Biochemist: Our starting design is an antibody Fv against a metal-binding protein from Pseudomonadota.

Target: MTHLVASRRRLLAAALLAPLSAPLMAQSAPVLEVWKTPSCGCCGVWAERMRQAGFSLRLHDVPDTAPVRARAGLAPRYASCHTALIGAYAIEGHVPAEDIQRLLRERPQAVGLAVPGMPIGSPGMDDPAYGGRRDAYAVLLVQADGGASVWRSIAGA

Starting design: VH: EVKLVESGGGLVKPGGSLKLSCAASGFTLSSYFMSWVRQTADKRLEWVASIFHSSYATYSGSVKGRFTISRDIARNILYLQMSSLRSEDTAMYYCAREQFGKWYFDYWGQGTLVTVSA VL: DVVVTQTPLSLPVSLGDQASISCRSSQSLLSENGVTYLEWYLQKPGQSPKLLIYKVSYRASGVPDRFSGSGSGTDFTLKISRVEAEDLGVYYCFQYLHAEFTFGGGTKLEIK

The two are predicted to dock like this:
């Protein structure tokens, strides 16, 4: 009989964590401002993955994202299909939500993160039509001087 | 009618500080991309700094770390805080507006003169 | 940095003449999406700069059709088919694709 009481206390402790989740969700990260072309399907899927991870998004359709990328201080060699801003950072391309969350936690002095191109298997590039394929790619930390370092390596599959 | 009116220019010694203002009317700053552009005595134009409607800001290499672009949305005023001023910062300072999707400066203020001299 | 070079620096004309101003960029101004981002501004005496031409060849609202822009990649031209007194001033090309964004050195259009 004492063992069932301990199990109920653990369940009640788990229920007490739910209110903390609600305040944290109300204080979620700043709005992700995203610029994409109207026809970019993979950008839309990426945006949905960011919403599922708890980001609030504002989408802006533009005929060309190159001017936005330039105004955000990102060189053309980092280019992908969409450019986003969050807080003091620029996010270029199909960056995983966990990498953005880490960026906002650690707050390094940098322009932001980039995943150049559209690597297969990255968030928004993982449609079942790709057969479960994933290219190896890196999330780059972009510096103001135009250089970059590896923020995280993602292995191929 | 859109108007941009710069103020706060003046004479300042090298190493000094100055804060420029750009009062906007006929539109709200929160809906536009705003920039500072300067013109030196030889009539060259130089981009200085820009700010997104989200307050994300970028700077030319010549001013980065010394200048800060900012806004007071409630008063509809754009600012340029200048510090560690140098003689090469002597210029007429303009604020300029850009509408997203247009990708050009559609309105400029009249400018405010900054002179950095010993 | 992208260098933008204007020629000539001074262009003396008679009213009614055709005028031609050249702008050359050290790097292509063509975006990955096939759009070229070069602009022309006119600063009349005592005034701030005003937009004339955007995306190489599009006239801003209110700009007379005697102004035309052309070019591609790295080489661009502004033409004025018949210069009028209100056209006098300094003309600037501006590349707005590569940060740091850069203006040409200016071309002063003036009476002979």
């Amino acid at each position: 009989m004492t063992h069932l009481v301990a199990s109920r206390r653990r369940l009640l402790a788990a229920a007490l964590l739910a209110p903390l989740s609600a305040p944290l969700m109300a204080q979620s990260a700043p709005v992700l401002e995203v610029w994409k072309t109207p026809s970019c399907g993979c950008c839309g899927v990426w945006a949905e993955r960011m919403r599922q991870a708890g980001f609030s998004l504002r989408l802006h359709d533009v005929p060309d994202t190159a001017p936005v990328r330039a105004r955000a201080g990102l060189a053309p060699r980092y280019a992908s299909c969409h450019t986003a801003l969050i807080g003091a950072y620029a996010i270029e391309g199909h960056v995983p939500a966990e990498d953005i969350q880490r960026l906002l936690r650690e707050r390094p002095q940098a322009v932001g993160l980039a995943v150049p191109g559209m690597p297969i298997g990255s968030p928004g590039m993982d449609d079942p039509a790709y057969g479960g394929r994933r290219d190896a790619y890196a999330v780059l930390l972009v510096q103001a001087d135009g250089g970059a370092s590896v923020w995280r390596s993602i292995a191929g599959a | 009618e859109v108007k941009l009116v710069e103020s706060g220019g003046g004479l300042v010694k090298p190493g000094g500080s100055l804060k420029l203002s750009c009062a906007a009317s006929g539109f709200t700053l929160s809906s536009y991309f705003m920039s500072w552009v300067r013109q030196t005595a030889d009539k060259r134009l130089e981009w200085v700094a820009s700010i997104f409607h989200s307050s994300y800001a970028t700077y030319s290499g010549s001013v980065k770390g010394r200048f800060t672009i900012s806004r007071d949305i409630a008063r509809n005023i754009l600012y340029l805080q200048m510090s560690s001023l140098r003689s090469e910062d002597t210029a007429m300072y303009y604020c300029a507006r850009e509408q997203f999707g247009k990708w050009y400066f559609d309105y400029w203020g009249q400018g405010t003169l900054v002179t950095v001299s010993a | 940095d992208v260098v933008v070079t204007q020629t000539p620096l001074s262009l003396p004309v008679s009213l009614g003449d055709q005028a031609s101003i050249s702008c050359r960029s050290s790097q292509s101004l063509l975006s990955e999406n096939g759009v070229t981002y070069l602009e022309w501004y006119l600063q009349k005496p005592g005034q701030s700069p005003k937009l004339l031409i955007y995306k190489v060849s599009y006239r801003a609202s209110g700009v007379p059709d005697r102004f035309s822009g052309s070019g591609s990649g790295t080489d661009f031209t502004l033409k004025i088919s018949r210069v009028e007194a209100e056209d006098l001033g300094v003309y600037y090309c501006f590349q707005y694709l590569h940060a740091e964004f850069t203006f040409g050195g200016g071309t002063k259009l003036e009476i002979k």

How does it sit?

Structural biologist: It surrounds target Arg71, which forms a salt bridge with heavy Glu98 amid aromatic side chains from both chains. Heavy CDR2 lies over target Ala72 and Leu85, while light CDR1 meets target Asp64 and Arg69. Numbering is sequential along each chain, and residues not marked heavy or light are the target's. All structures and binding effects here are computed, with none tested experimentally.

Biochemist: The first trial swaps in heavy T58D and heavy E98D. Does binding rise?

Structural biologist: Heavy Thr58 hydrogen-bonds to the backbone of Arg71, and heavy Glu98 pairs with its charge. Predicted binding falls sharply, and no reliable pose emerges. Aspartate may be too short for the salt bridge, though either swap could be responsible.

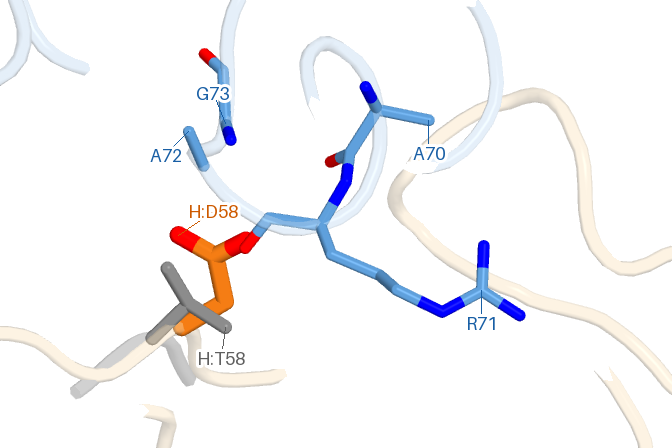
Heavy T58D overlaid on the earlier pose near Arg71 and Ala72, with the old side chain gray, the new orange and target residues blue. The close-ups each come from a single predicted structure, whose polar contacts are dashed; the discussion ignores those that don't recur across predictions.

Biochemist: Is the effect of heavy H53V with light A99R positive, negative or null?

Structural biologist: Heavy His53 hydrogen-bonds to Glu33 and rests on Trp35; light Ala99 grazes Ala70. The predicted effect is negative. The valine keeps only Trp35, and the new arginine brushes Ala70, Arg71 and Gly73. The lost bond or added charge beside Arg71 might explain it.

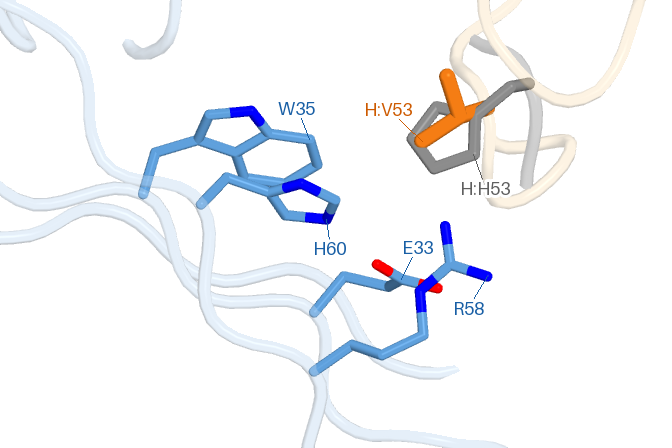
Heavy H53V with target Glu33 and Trp35.

Biochemist: Summarise what heavy F52L with heavy W103F does to binding.

Structural biologist: Heavy Phe52 contacts Trp35, Val68, Arg71, Ala72 and Leu85; heavy Trp103 covers Val62, Pro67, Val68 and Arg71. Predicted binding is enhanced, making this the incumbent, the design we build on. The leucine retains Arg71 and Leu85. Heavy Phe103 keeps the hydrophobic patch, and its backbone hydrogen-bonds to Arg71. Smaller side chains may let the loops settle better, although heavy His53 and heavy Thr58 lose their hydrogen bonds.

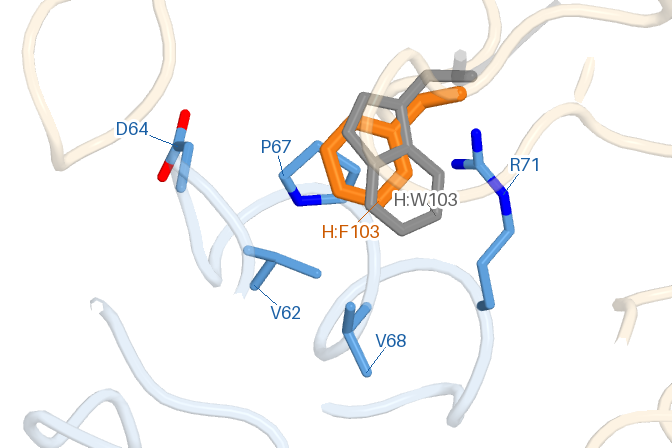
Heavy W103F with target Val62, Pro67, Val68 and Arg71.

Biochemist: Tighter or looser after heavy H53S, heavy T58V and light L97Y?

Structural biologist: Heavy His53 now leans on Glu33 and Trp35, while heavy Thr58 just reaches Arg71 and light Leu97 skims Ala70. Tighter, by prediction, so all three swaps join the incumbent. The serine and valine make only glancing contact, but light Tyr97 sits against Ala70, and heavy Leu52 picks up Ala72. That extra packing may help, though no swap can be credited alone.

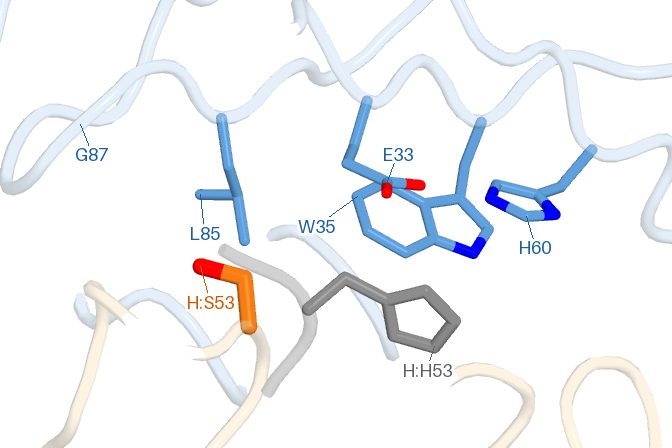
Heavy H53S with target Glu33, Trp35, Leu85 and Gly87.

Biochemist: Does binding rise with heavy S53Q, heavy F100V and heavy F103M?

Structural biologist: Heavy Ser53 grazes Leu85 and Gly87, heavy Phe100 lies on Trp35 and His60, and heavy Phe103 covers Val62, Pro67 and Val68. No, it is predicted to drop steeply. The glutamine finds no lasting partner, the valine keeps only Trp35, and the methionine only Pro67. These surfaces probably need the breadth of aromatic rings.

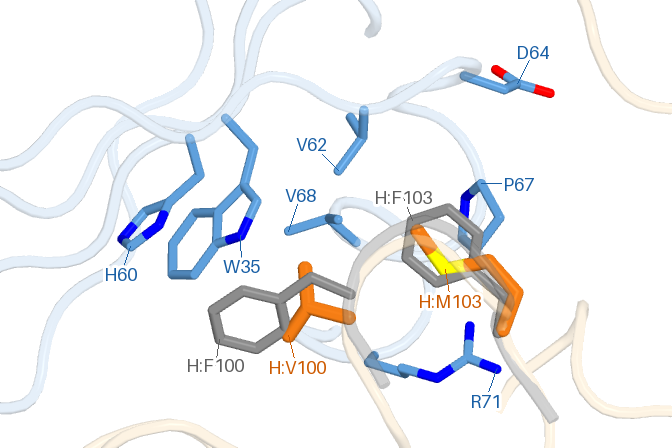
Heavy F103M and heavy F100V with target Trp35, His60, Val62, Pro67 and Val68.

Biochemist: Are light E32K and light Y37N together positive, negative or null for affinity?

Structural biologist: Light Glu32 forms a salt bridge with Arg69; light Tyr37 hydrogen-bonds to Asp64 and touches Pro67. Strongly negative in the model. The pose shifts, leaving the lysine faintly touching Pro76 and the asparagine Pro67. Arg69 likely repels lysine, and asparagine seems too short to reach Asp64.

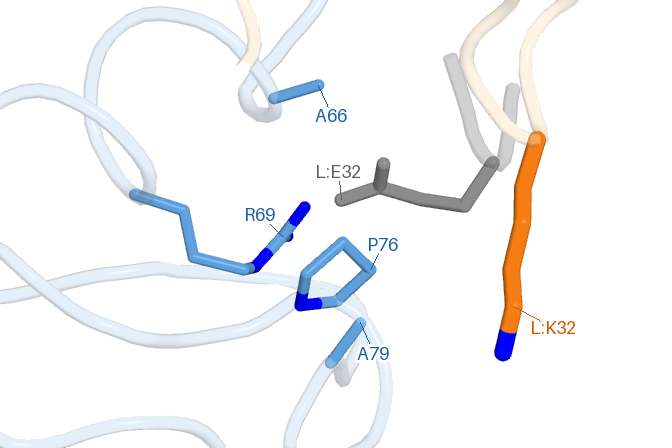
Light E32K with target Ala66, Arg69 and Pro76.

Biochemist: Sum up binding for heavy L52Y, heavy G101Q and light Y97S.

Structural biologist: Heavy Leu52 nestles against Arg71, Ala72 and Leu85, heavy Gly101 skims Val62 and Pro63, and light Tyr97 covers Ala70. Predicted binding is greatly reduced, with no dependable pose. Tyrosine may crowd the leucine's site, but there are no contacts to confirm that.

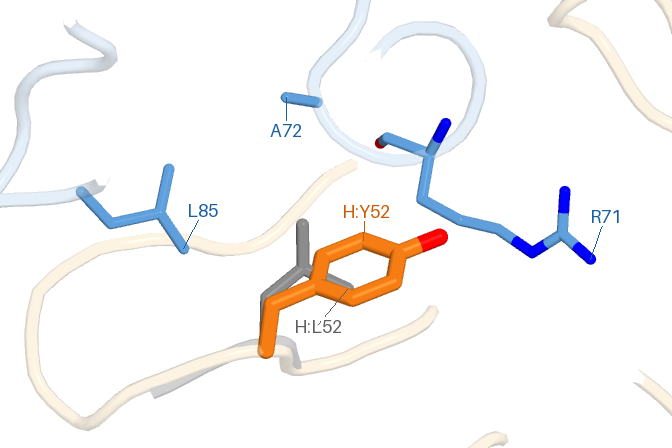
Heavy L52Y overlaid on the earlier pose, with target Arg71, Ala72 and Leu85.

Biochemist: Tighter or looser with heavy F100Y, heavy F103Y and light F101Y?

Structural biologist: Those phenylalanines meet Trp35 and His60, the Val62 patch, and Arg71, respectively. Looser, the model suggests. Heavy Tyr100 keeps its partners, heavy Tyr103 bonds to the Asp64 backbone but loses Val62 and Arg71, and light Tyr101 scarcely reaches Arg71. The added hydroxyls seem to cost more in packing than the new bond repays.

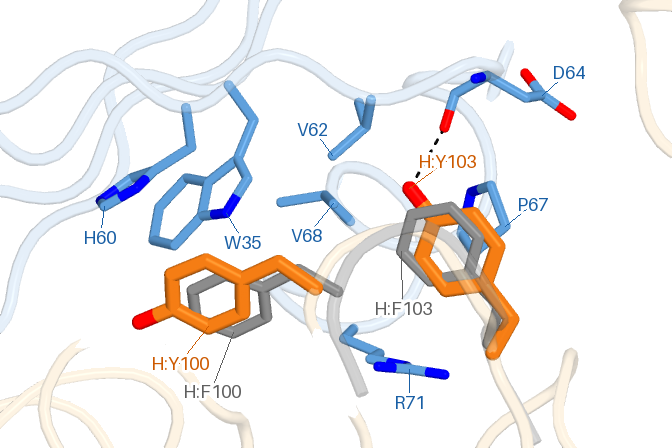
Heavy F103Y and heavy F100Y with target Trp35, His60, Asp64 and Pro67.

Biochemist: Does binding go up after heavy E98R, heavy F103Y and light Y97W?

Structural biologist: In the incumbent, these positions hold Arg71, the Val62 patch and Ala70. No, computed binding falls a long way. The antibody sits differently: the arginine has no stable contact, the tyrosine grazes Glu48, and the tryptophan lands on Pro128. Repulsion between heavy Arg98 and target Arg71 is a plausible cause.

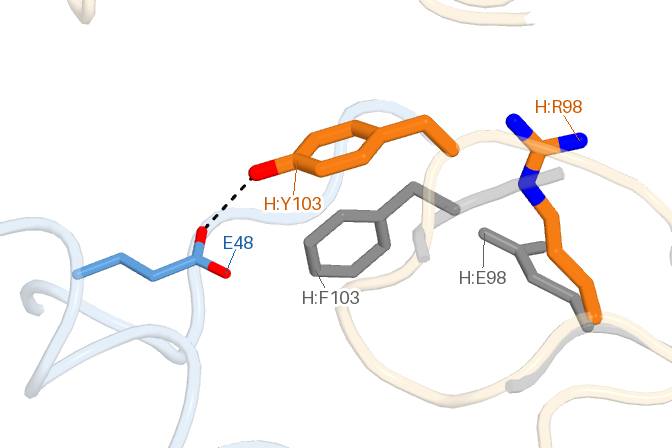
Heavy F103Y and heavy E98R with target Glu48, the old binder overlaid on the new pose.

Biochemist: Positive, negative or null for heavy Y56F, light E32Q and light Y37R?

Structural biologist: Heavy Tyr56 hydrogen-bonds to the Ala72 backbone, light Glu32 pairs with Arg69, and light Tyr37 bonds to Asp64. The prediction is negative. The phenylalanine preserves the ring's packing without the bond, and the glutamine retains only Pro76. Light Arg37 gains a salt bridge to Asp64, apparently too little compensation.

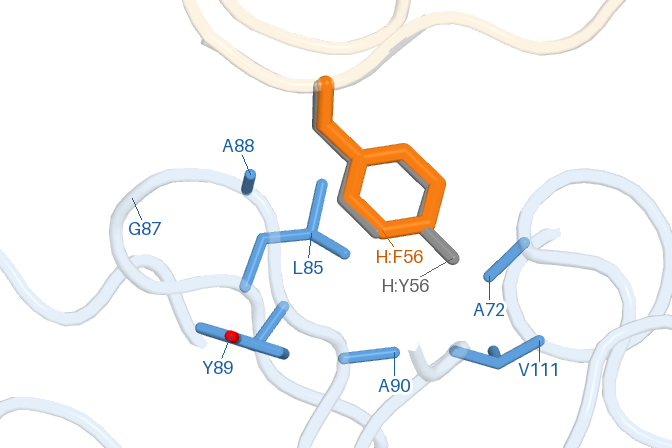
Heavy Y56F with target Ala72, Leu85, Ala88, Tyr89 and Ala90.

Biochemist: What is the binding consequence of heavy S53G, heavy E98Q and light N33S?

Structural biologist: Heavy Ser53 has only marginal contacts, heavy Glu98 pairs with Arg71, and light Asn33 bonds to and rests against Asp64. Much reduced binding is expected. In a shifted pose, the glutamine hydrogen-bonds to Arg71 and the new serine to Asp64, while the glycine stays peripheral. A neutral hydrogen bond probably cannot replace the salt bridge.

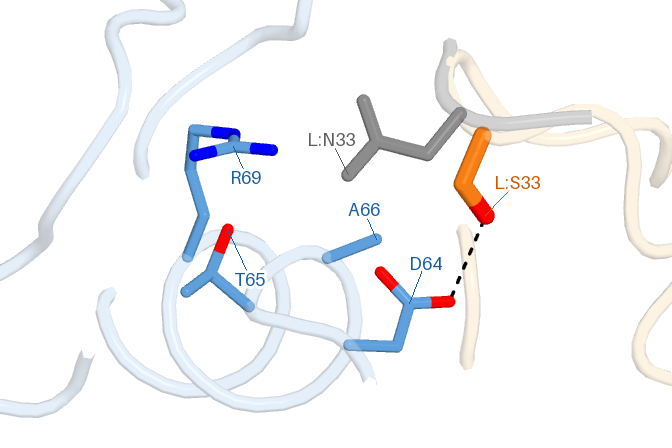
Light N33S with target Asp64, Thr65, Ala66 and Arg69.

Biochemist: Tighter or looser in the trial of heavy F33N, light Y96M and light F101E?

Structural biologist: All the original rings press against Arg71; light Tyr96 also hydrogen-bonds to it, and heavy Phe33 reaches Trp35. Far looser, as modelled, and the antibody cannot be placed with confidence. Dismantling the arginine's aromatic enclosure is the likely reason.

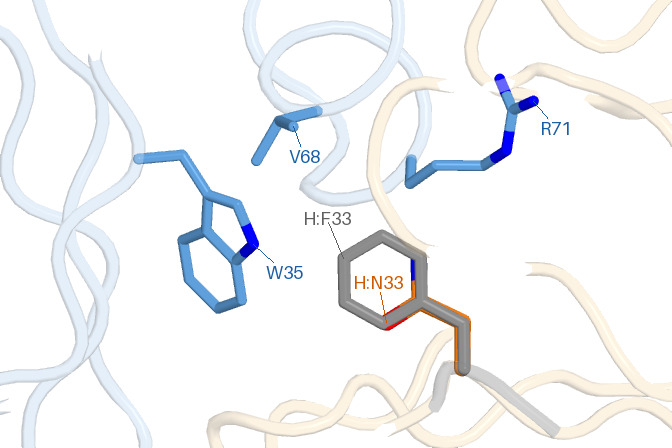
Heavy F33N overlaid on the earlier pose, with target Trp35, Val68 and Arg71.

Biochemist: Does binding rise with heavy V58E, heavy F103G and light Y96V?

Structural biologist: Heavy Val58 brushes Arg71, heavy Phe103 covers the Val62 patch, and light Tyr96 holds Arg71. No, predicted binding plunges, and no trustworthy pose remains. Glycine and valine presumably leave gaps where the rings sit.

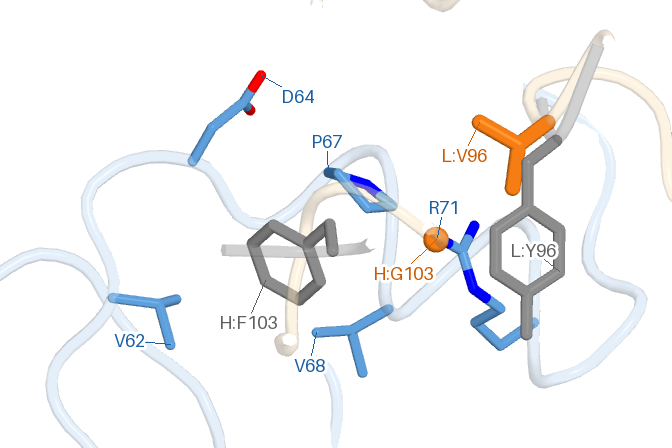
Heavy F103G and light Y96V overlaid on the earlier pose, with target Val62, Pro67, Val68 and Arg71.

Biochemist: Is heavy L52F with heavy G101D and light E32S positive, negative or null?

Structural biologist: Heavy Leu52 touches Arg71, Ala72 and Leu85, heavy Gly101 skims Val62, and light Glu32 pairs with Arg69. Very negative, by prediction. The pose moves: the phenylalanine misses Ala72, the aspartate meets Val62, and the serine has no consistent partner. The starting design accommodates that phenylalanine, so I suspect the lost salt bridge or the charge against hydrophobic Val62.

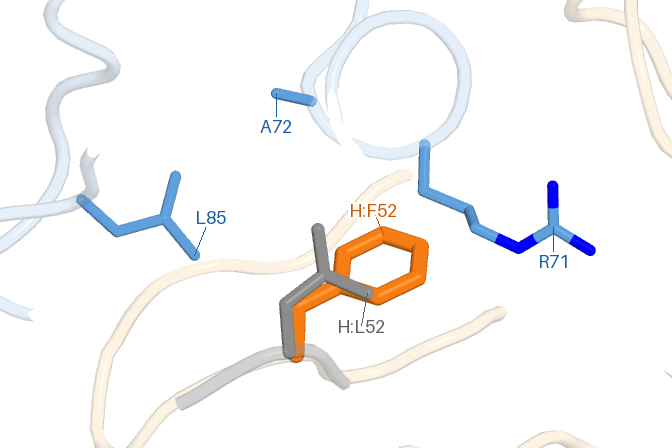
Heavy L52F with target Arg71, Ala72 and Leu85.

Biochemist: Summarise binding for heavy S30Q, heavy L52Y and heavy E98D.

Structural biologist: Heavy Ser30 just reaches Arg58, while heavy Leu52 and heavy Glu98 both contact Arg71. Computed binding is severely reduced, without a credible pose. Heavy L52Y and heavy E98D each appear in another trial that ends this way, so both are suspects, though neither is tested alone.

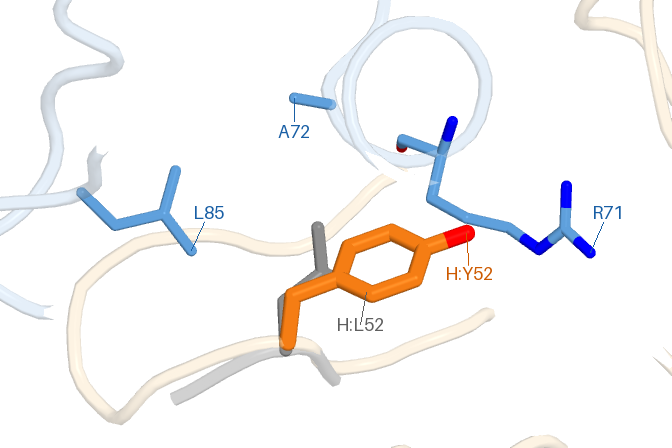
Heavy L52Y superimposed on the earlier pose beside target Arg71, Ala72 and Leu85.

Biochemist: Tighter or looser after heavy E98Q, heavy G101M and light Y37N?

Structural biologist: Heavy Glu98 pairs with Arg71, heavy Gly101 skims Val62 and Pro63, and light Tyr37 bonds to Asp64. Much looser is the prediction. The glutamine merely rests on Arg71, the methionine meets Pro63, and the asparagine misses Asp64. The pose shifts and light Glu39 pairs with Arg71 instead, but heavy Phe100 leaves Trp35 and His60. The substitute bridge apparently cannot offset those losses.

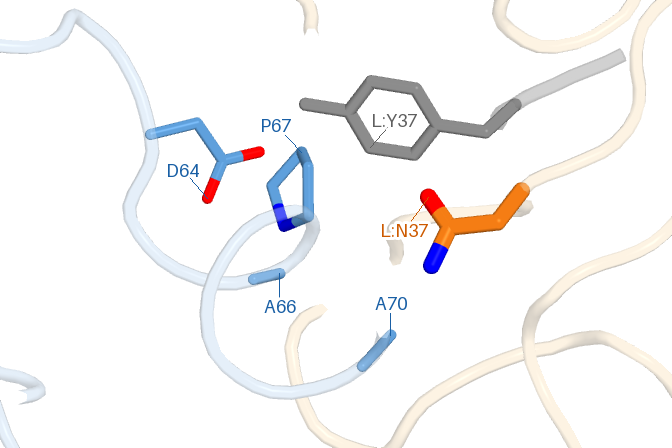
Light Y37N with target Asp64, Ala66, Pro67 and Ala70.

Biochemist: Which design is best overall?

Structural biologist: The incumbent from the fourth trial, carrying heavy F52L, H53S, T58V and W103F, plus light L97Y. It is predicted to bind far better than the start, with a confidently modelled interface.

Final design: VH: EVKLVESGGGLVKPGGSLKLSCAASGFTLSSYFMSWVRQTADKRLEWVASILSSSYAVYSGSVKGRFTISRDIARNILYLQMSSLRSEDTAMYYCAREQFGKFYFDYWGQGTLVTVSA VL: DVVVTQTPLSLPVSLGDQASISCRSSQSLLSENGVTYLEWYLQKPGQSPKLLIYKVSYRASGVPDRFSGSGSGTDFTLKISRVEAEDLGVYYCFQYYHAEFTFGGGTKLEIK

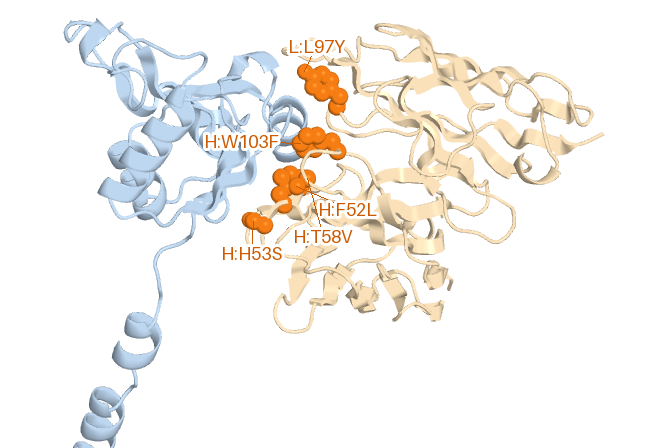
The final complex, with the target pale blue, the binder pale orange and side chains that differ from the start as orange spheres.

Biochemist: What does this target want from a binder?

Structural biologist: The predictions favor a pocket for Arg71, with glutamate at heavy 98 supplying charge and reach, and heavy Phe33, light Tyr96 and light Phe101 forming the walls. Beside it, they favor phenylalanines at heavy 100 and 103 for the surfaces around Trp35 and Val62, leucine at heavy 52, and tyrosine at light 97 over Ala70. Polar contacts secure the edges: heavy Tyr56 to the Ala72 backbone, light Glu32 to Arg69, and light Asn33 and light Tyr37 to Asp64.

Because every trial combines swaps, each preference is an inference. Still, the predictions argue against shortening heavy Glu98, neutralising or reversing either glutamate's charge, removing the interface's aromatic rings, or putting tyrosine at heavy 52 or 103.